Mutating a minibinder against a four helix bundle protein

The target is a four helix bundle protein from the Parcubacteria group.

Target sequence: MVKIETFKDLKVWQKSHHLVLIVYRLTRSFFSDERYSLVSQIRRAVVSIASNIVEGFNRRSIKDSLNFYNISRSSLEEVKYQLLVVHDLDYISELDYQNVVSQCDKVGKMLNAWSNSQRINFNS

Starting binder sequence: SEENERMIALYKYILERLDKIATTLYDMAVDDKYSEEQKGEIATAIGIVTNLMRATTKKLDRRL

Here is the predicted structure of the unmutated complex.
């Protein structure tokens, strides 16, 4: 049934949650001590993208919501850098890198659109 | 009641139509061919559709 009641109903959250799953699957094969540290860092950052959308959606103040969406954007940039590191160290294939970066770009554009939609309604 | 069931069916239909529009708007938001000014208009539309969906959801829930 189509509704918008909870954060799960937001398309931007759904896309960010999908990105979380992609990154977890992508990093599942990292099994060295060096790679473990990178896995821990990138998984924390990608979860932060989705969790800050949840926080922003549940705030009563649009100002507070926008602050959480800003934190989500910062976490997305952190993930993009960490994926570049993982790629430059040859821990993932070029195909996997291009695919996950494409998904990051889509999340970023959707997050900007959602955040802007909320800012515009605040000024109206 | 019969009237209540008709209103539930209407709200479900409206929500389904609005969701298809929202999907299209997000597809446009990720499309690089649109200028920053056009993306502003797309974001405005996303906000309006989302507000309609939230309001319609409340009306539906009050009848369920």
């Amino acid at each position: 049934m189509v509704k918008i009641e909870t954060f799960k109903d937001l398309k931007v959250w759904q896309k960010s949650h999908h990105l979380v799953l992609i990154v977890y699957r992508l990093t599942r094969s990292f099994f060295s001590d060096e790679r473990y540290s990178l896995v821990s860092q990138i998984r924390r950052a990608v979860v932060s993208i989705a969790s800050n959308i949840v926080e922003g959606f549940n705030r009563r103040s649009i100002k507070d919501s926008l602050n959480f969406y800003n934190i989500s954007r910062s976490s997305l940039e952190e993930v993009k850098y960490q994926l570049l590191v993982v790629h430059d160290l040859d821990y993932i294939s070029e195909l996997d890198y291009q695919n996950v970066v494409s998904q990051c770009d889509k999340v970023g554009k959707m997050l900007n659109a959602w955040s802007n939609s909320q800012r515009i309604n605040f000024n109206s | 009641s019969e009237e209540n069931e008709r209103m539930i069916a209407l709200y479900k239909y409206i929500l389904e139509r609005l969701d298809k529009i929202a999907t299209t708007l997000y597809d446009m938001a990720v499309d690089d061919k649109y200028s920053e000014e056009q993306k502003g208009e797309i974001a405005t539309a996303i906000g309006i559709v989302t507000n309609l969906m939230r309001a319609t959801t409340k009306k539906l829930d009050r009848r369920l």

Every structure and binding outcome here comes from a model, and none has been measured.

1. What happens when L64E puts an acid at the binder's C-terminus? Prediction: The modelled interface is essentially unchanged. Leu64 only grazes the target's Lys3, whereas Glu64 forms a salt bridge with it. The binder's Leu60 also settles against Lys3, while its Lys12 leaves the target's Met1. A charge pair at a chain end may be too mobile to add much. The starting design remains the parent sequence.

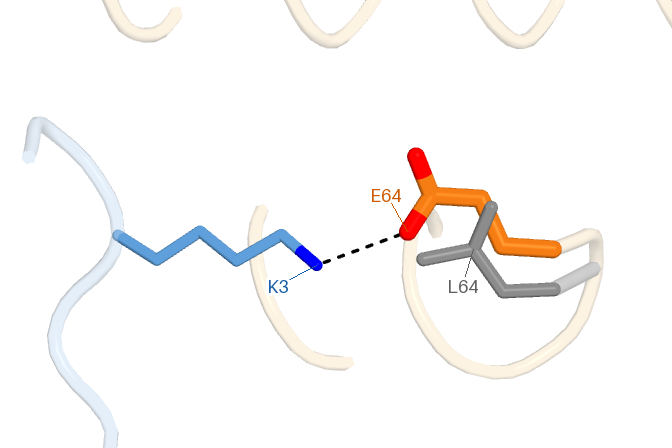
L64E beside the target's Lys3, with the old side chain in gray, the new one in orange and target residues in blue, as in all the close-ups. The close-ups each come from a single predicted structure, whose polar contacts are dashed; the text follows the consensus of the predictions, so the two can differ.

2. How does the binder's second helix take A43N? Prediction: The modelled interface deteriorates sharply. Ala43 lies against the target's Asn116 and Ser117, but with asparagine the model cannot place the binder reliably. There are no new contacts to inspect, though a plausible reading is that the helices approach too closely here for the larger side chain. Ala43 stays.

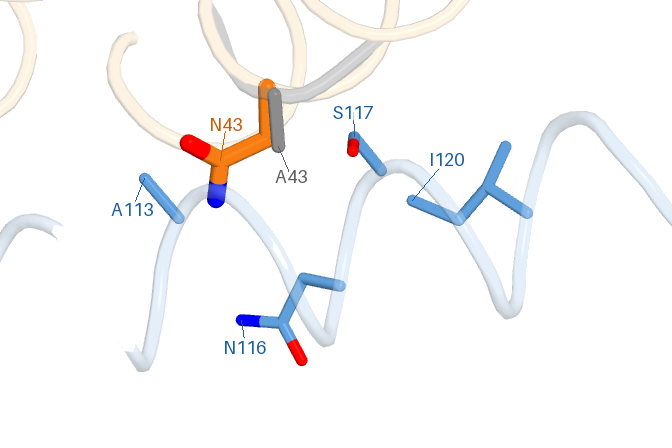
A43N with the target's Ala113, Asn116, Ser117 and Ile120.

3. Further along that helix, what does M53H do? Prediction: This mutant's modelled interface deteriorates. Met53 rests on the target's Ile4, while His53 rests on Asp9 instead. In the binder's first helix, Lys12 also loses the target's Met1, and Leu15 and Asp19 lose Val2. Flexible, nonpolar methionine probably holds the target's N-terminal segment in place better than a polar ring can, and it is retained.

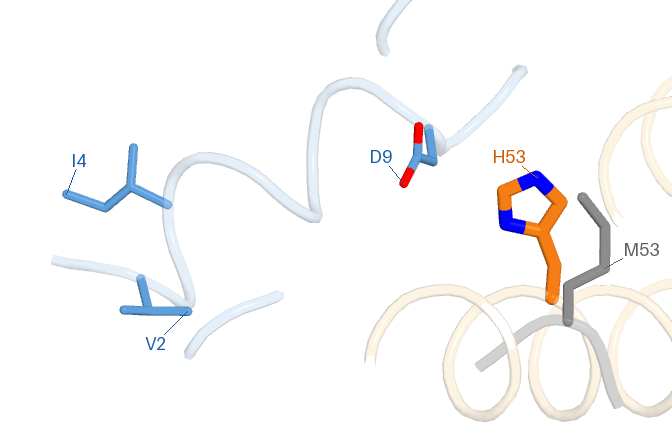
M53H with the target's Val2, Ile4 and Asp9.

4. And if T57Y places an aromatic ring one turn later? Prediction: The modelled interface deteriorates. Thr57 touches the target's Lys3 and Glu5 and hydrogen bonds to the backbone of Ile4. Tyr57 trades all this for packing and a hydrogen bond with Asp9, and the first helix again lets go of Met1 and Val2. Threonine's short reach seems suited to securing that backbone, so the parent sequence is unchanged.

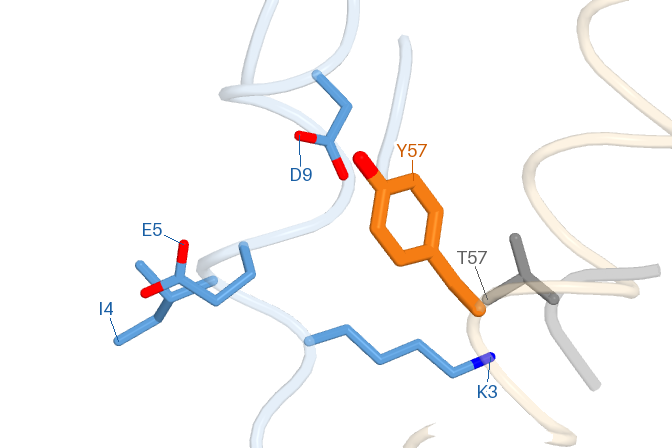
T57Y with the target's Lys3, Ile4, Glu5 and Asp9.

5. What follows from T23D/A43S, one mutation in each helix? Prediction: Together they improve the modelled interface. Thr23's hydrogen bond to the target's Lys11 becomes a salt bridge from Asp23. Ser43 stays against the target's Asn116 and adds a hydrogen bond to the backbone of Ala113, apparently being small enough to fit where asparagine fails. The binder's Asp61 loses its salt bridge to the target's Lys3. Either mutation could account for the gain, and both enter the new parent sequence.

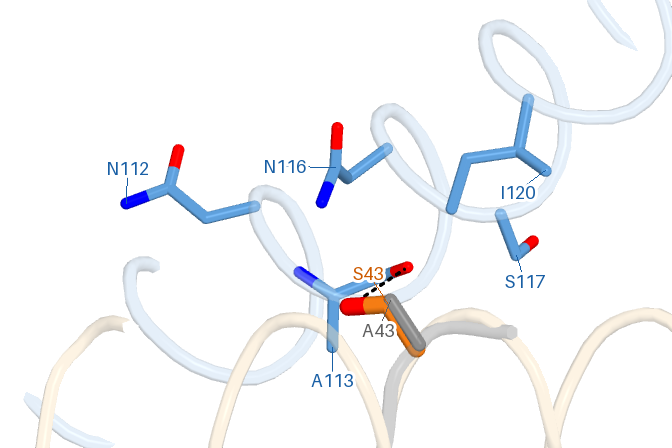
A43S with the target's Asn112, Ala113, Asn116, Ser117 and Ile120.

6. What is the effect of removing a negative charge with D61N? Prediction: Relative to the new parent sequence, the modelled interface deteriorates. Asp61 sits near the like-charged Glu5 of the target. Asn61 removes that repulsion, touches Lys3 and hydrogen bonds to the backbone of Ile4. These changes look favorable, so the contacts do not explain the result. Asp61 is kept.

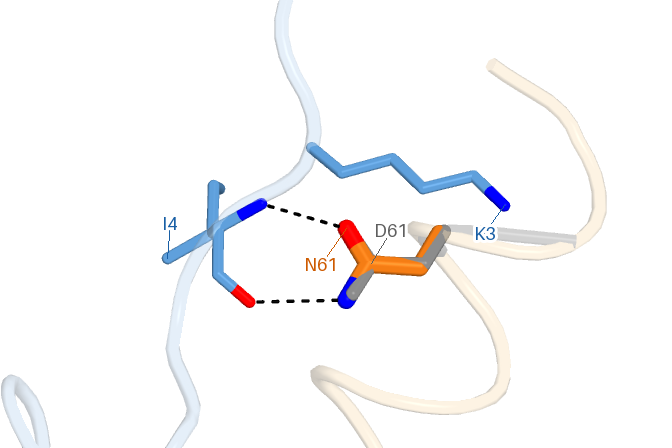
D61N with the target's Lys3 and Ile4, the old binder being superposed on the new pose.

7. How does A29K/D32N fare, at the end of the first helix and in the following loop? Prediction: The modelled interface deteriorates severely. In the parent sequence, Ala29 brushes the target's Lys109 and Ala113, and Asp32 forms a salt bridge with Lys109. The mutant has no dependable pose. Adding a positive charge near Lys109 while removing its acidic partner is a likely cause, although the two effects cannot be separated. Neither mutation is kept.

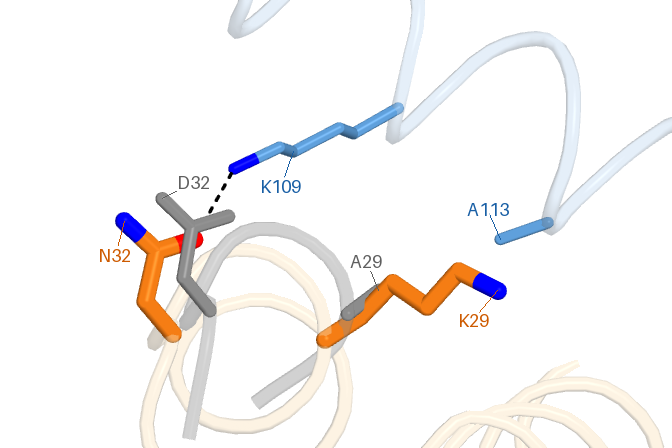
A29K/D32N with the target's Lys109 and Ala113.

8. What comes of G40E, early in the second helix? Prediction: The modelled interface holds about level. Gly40 scarcely reaches the target's Ile120, while Glu40 extends to a salt bridge with Arg119. Elsewhere the binder's Arg54 loses contact with the target's Phe57. The new pair lies at the edge of the site, where water may weaken its contribution. Gly40 remains.

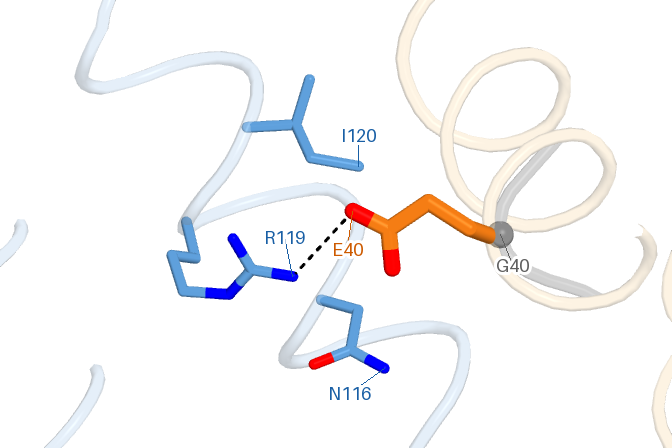
G40E with the target's Asn116, Arg119 and Ile120.

9. What if Y26I swaps an aromatic side chain for a branched one in the first helix? Prediction: A large deterioration of the modelled interface follows. Tyr26 lies against the target's Lys11 and Met110, and with Ile26 the model finds no convincing arrangement of the complex. Isoleucine presumably lacks the reach and flat surface needed to span those long side chains. The tyrosine stays.

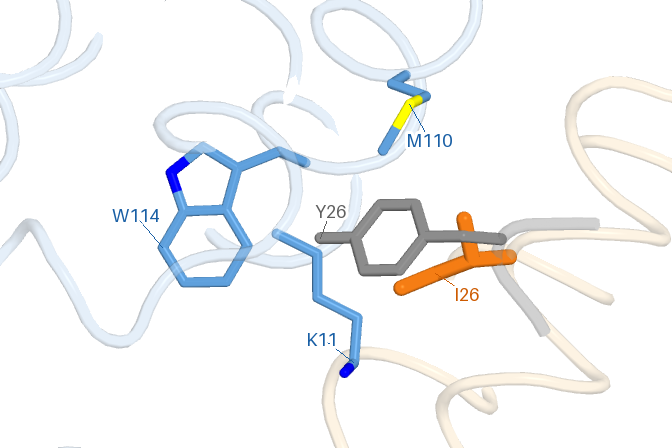
Y26I with the target's Lys11, Met110 and Trp114.

10. Where does D23A/T57N lead? Prediction: The modelled interface deteriorates greatly. Ala23 gives up the salt bridge to the target's Lys11 and hardly contacts it. Asn57, like Tyr57, abandons the backbone of the target's Ile4 to hydrogen bond with Asp9, and the first helix loses Met1 and Val2. The binder's Ile46 gains contact with the target's Trp114, evidently too little to compensate. The repeated pattern suggests that Thr57 matters, but its share of the loss is not isolated. Both mutations are dropped.

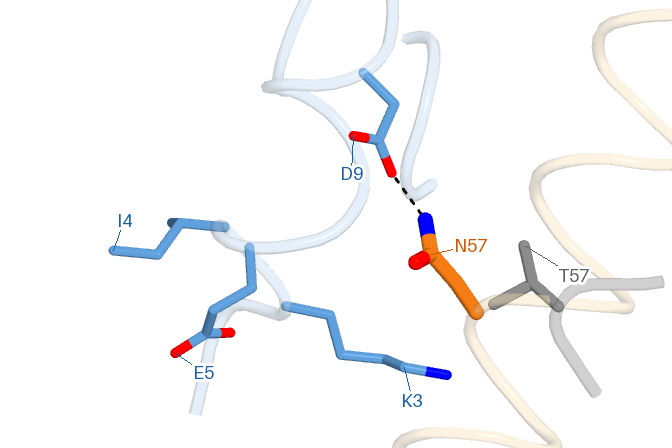
T57N with the target's Lys3, Ile4, Glu5 and Asp9.

11. What do the first-helix mutations L15E/V30L produce? Prediction: Here the modelled interface deteriorates markedly. Leu15 covers the target's Val2, whereas Glu15 finds no lasting partner. The binder's Lys12, Asp19 and Met53 also come away from the target's Met1, Val2 and Ile4, respectively. Leu30 meets the target's Lys106 and Lys109 just as Val30 does. Suspicion therefore falls on the charge placed against nonpolar Val2, though L15E is not tested alone. The parent sequence stands.

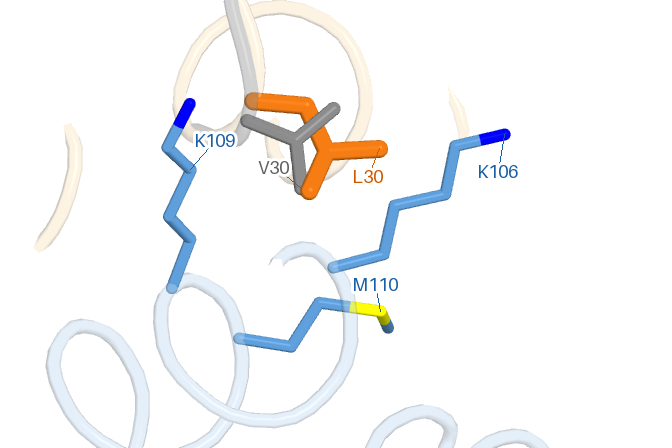
V30L with the target's Lys106, Lys109 and Met110.

12. How does exchanging one basic residue for another, R54K, play out? Prediction: There is little change in the modelled interface. Arg54 lies on the target's Ile4 and Phe57, and Lys54 keeps only Ile4, while the binder's Asp61 regains its salt bridge to the target's Lys3. The hydrocarbon stem of either residue seems adequate for covering Ile4. Arg54 is retained.

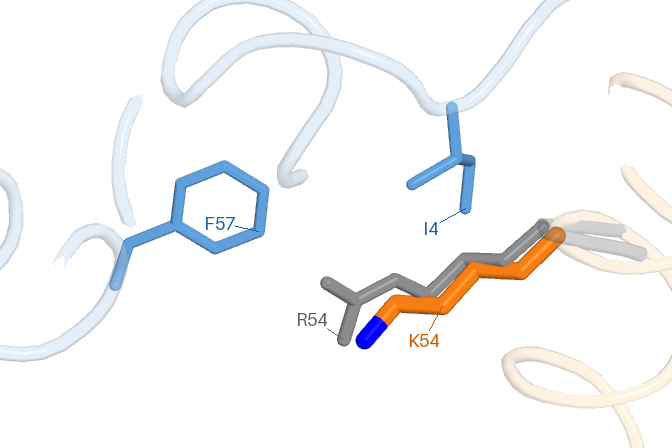
R54K with the target's Ile4 and Phe57.

13. What about E16D/D19R, which shortens one acid and reverses the charge of another? Prediction: The modelled interface deteriorates steeply. Position 16 only skims the target's Val2 in either form. Asp19, however, touches Val2 and pairs with Lys11, and Arg19 replaces this with a hydrogen bond to the backbone of the target's Asp9. The binder gains a backbone hydrogen bond between its Thr44 and the target's Asn121 and restores the Asp61 salt bridge, but its Arg54 leaves Phe57. Charge reversal beside Lys11 is the likelier culprit, though unproven. Neither mutation is carried forward.

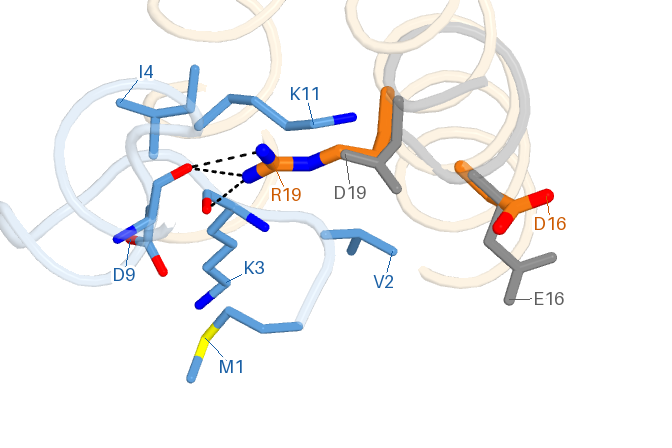
E16D/D19R with the target's Met1, Val2, Lys3, Ile4, Asp9 and Lys11.

14. What happens with T50F, in the middle of the second helix? Prediction: The modelled interface improves. Thr50 touches only the target's Trp114, while Phe50 reaches Ile4, Leu10 and Phe57 as well. The ring appears to fill a hydrophobic pocket that threonine leaves largely empty. The binder's Arg54 gives up Phe57, and its Asp61 again pairs with the target's Lys3. This single mutation joins the parent sequence.

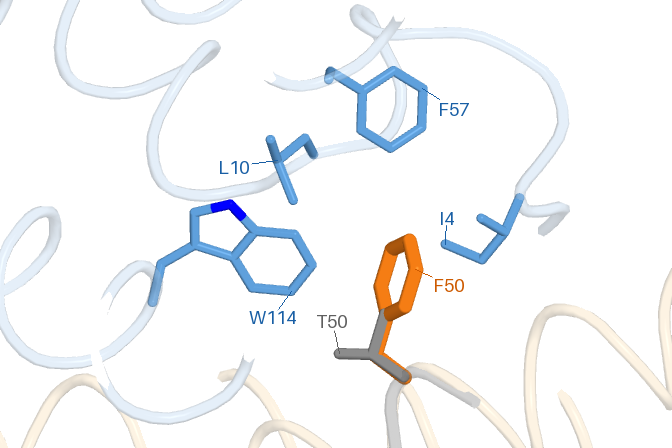
T50F with the target's Ile4, Leu10, Phe57 and Trp114.

15. How does the second helix respond to two tyrosines, F50Y/L60Y? Prediction: The modelled interface stays much the same. Tyr50 keeps the target's Ile4, Leu10 and Trp114 but loses Phe57. Tyr60 lies against the target's Met1 and Lys3, which Leu60 only grazes, and the binder's Ser43 slips off the target's Ser117. Small gains and losses may cancel, or neither mutation may matter much. Phe50 and Leu60 remain.

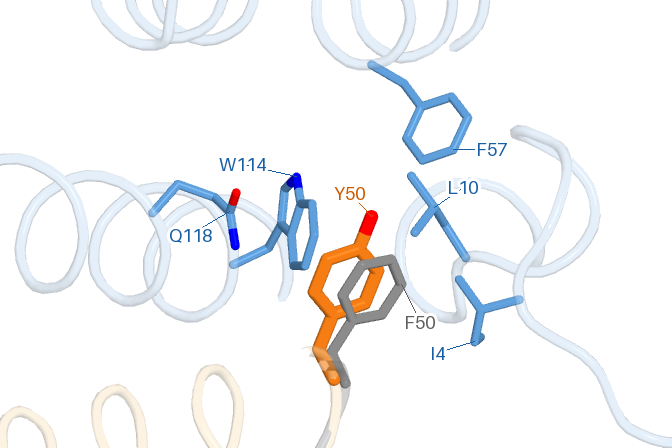
F50Y with the target's Ile4, Leu10, Phe57, Trp114 and Gln118.

16. What does Y11L do, near the start of the first helix? Prediction: No appreciable change appears in the modelled interface. Neither Tyr11 nor Leu11 keeps steady contact with the target, which probably explains the indifference. The mutation is not adopted.

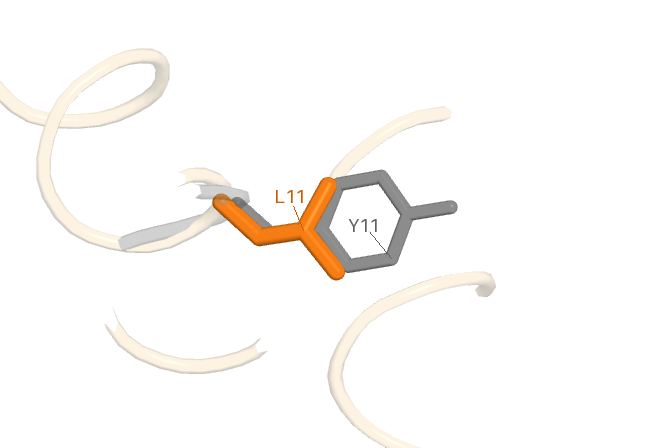
Y11L, with no target residue near enough to be drawn.

The best design overall carries T23D/A43S/T50F. Its modelled interface is greatly improved over the start and is predicted with confidence.

Final binder sequence: SEENERMIALYKYILERLDKIADTLYDMAVDDKYSEEQKGEISTAIGIVFNLMRATTKKLDRRL

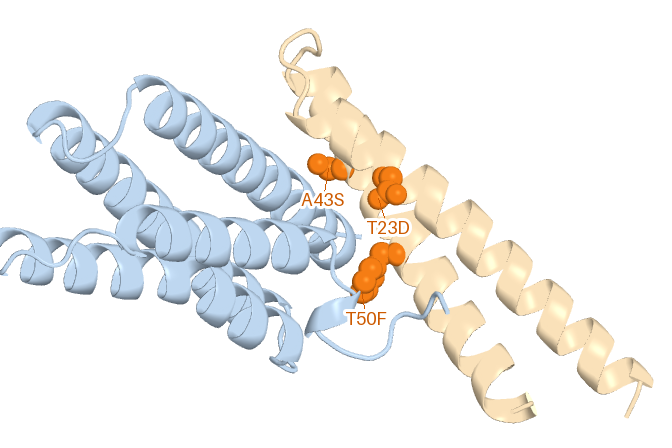
The whole final complex, with the target in pale blue, the binder in pale orange and the side chains that differ from the start as orange spheres.

What, then, does this target want from a binder? The predictions favor an aromatic ring at binder position 50, in the pocket formed by the target's Ile4, Leu10, Phe57 and Trp114, and Tyr26 across the target's Lys11 and Met110. Along the target's N-terminal segment, they favor nonpolar Leu15 on Val2, Met53 on Ile4 and the short hydroxyl side chain of Thr57 at the Ile4 backbone. They also favor acids facing the target's lysines: Asp19 and Asp23 at Lys11, Asp32 at Lys109 and Asp61 at Lys3. Position 43 is best kept small, as serine or alanine. The evidence for positions 15, 19, 23 and 32, and for serine at 43, comes from paired mutations and is less certain.

The predictions argue against positive charge beside Lys11 or Lys109, an acid against Val2, a larger side chain at 43, loss of the ring at 26, and replacements at 53 or 57 that turn toward the target's Asp9. Extra salt bridges at the periphery, from positions 40 or 64, bring no clear predicted benefit.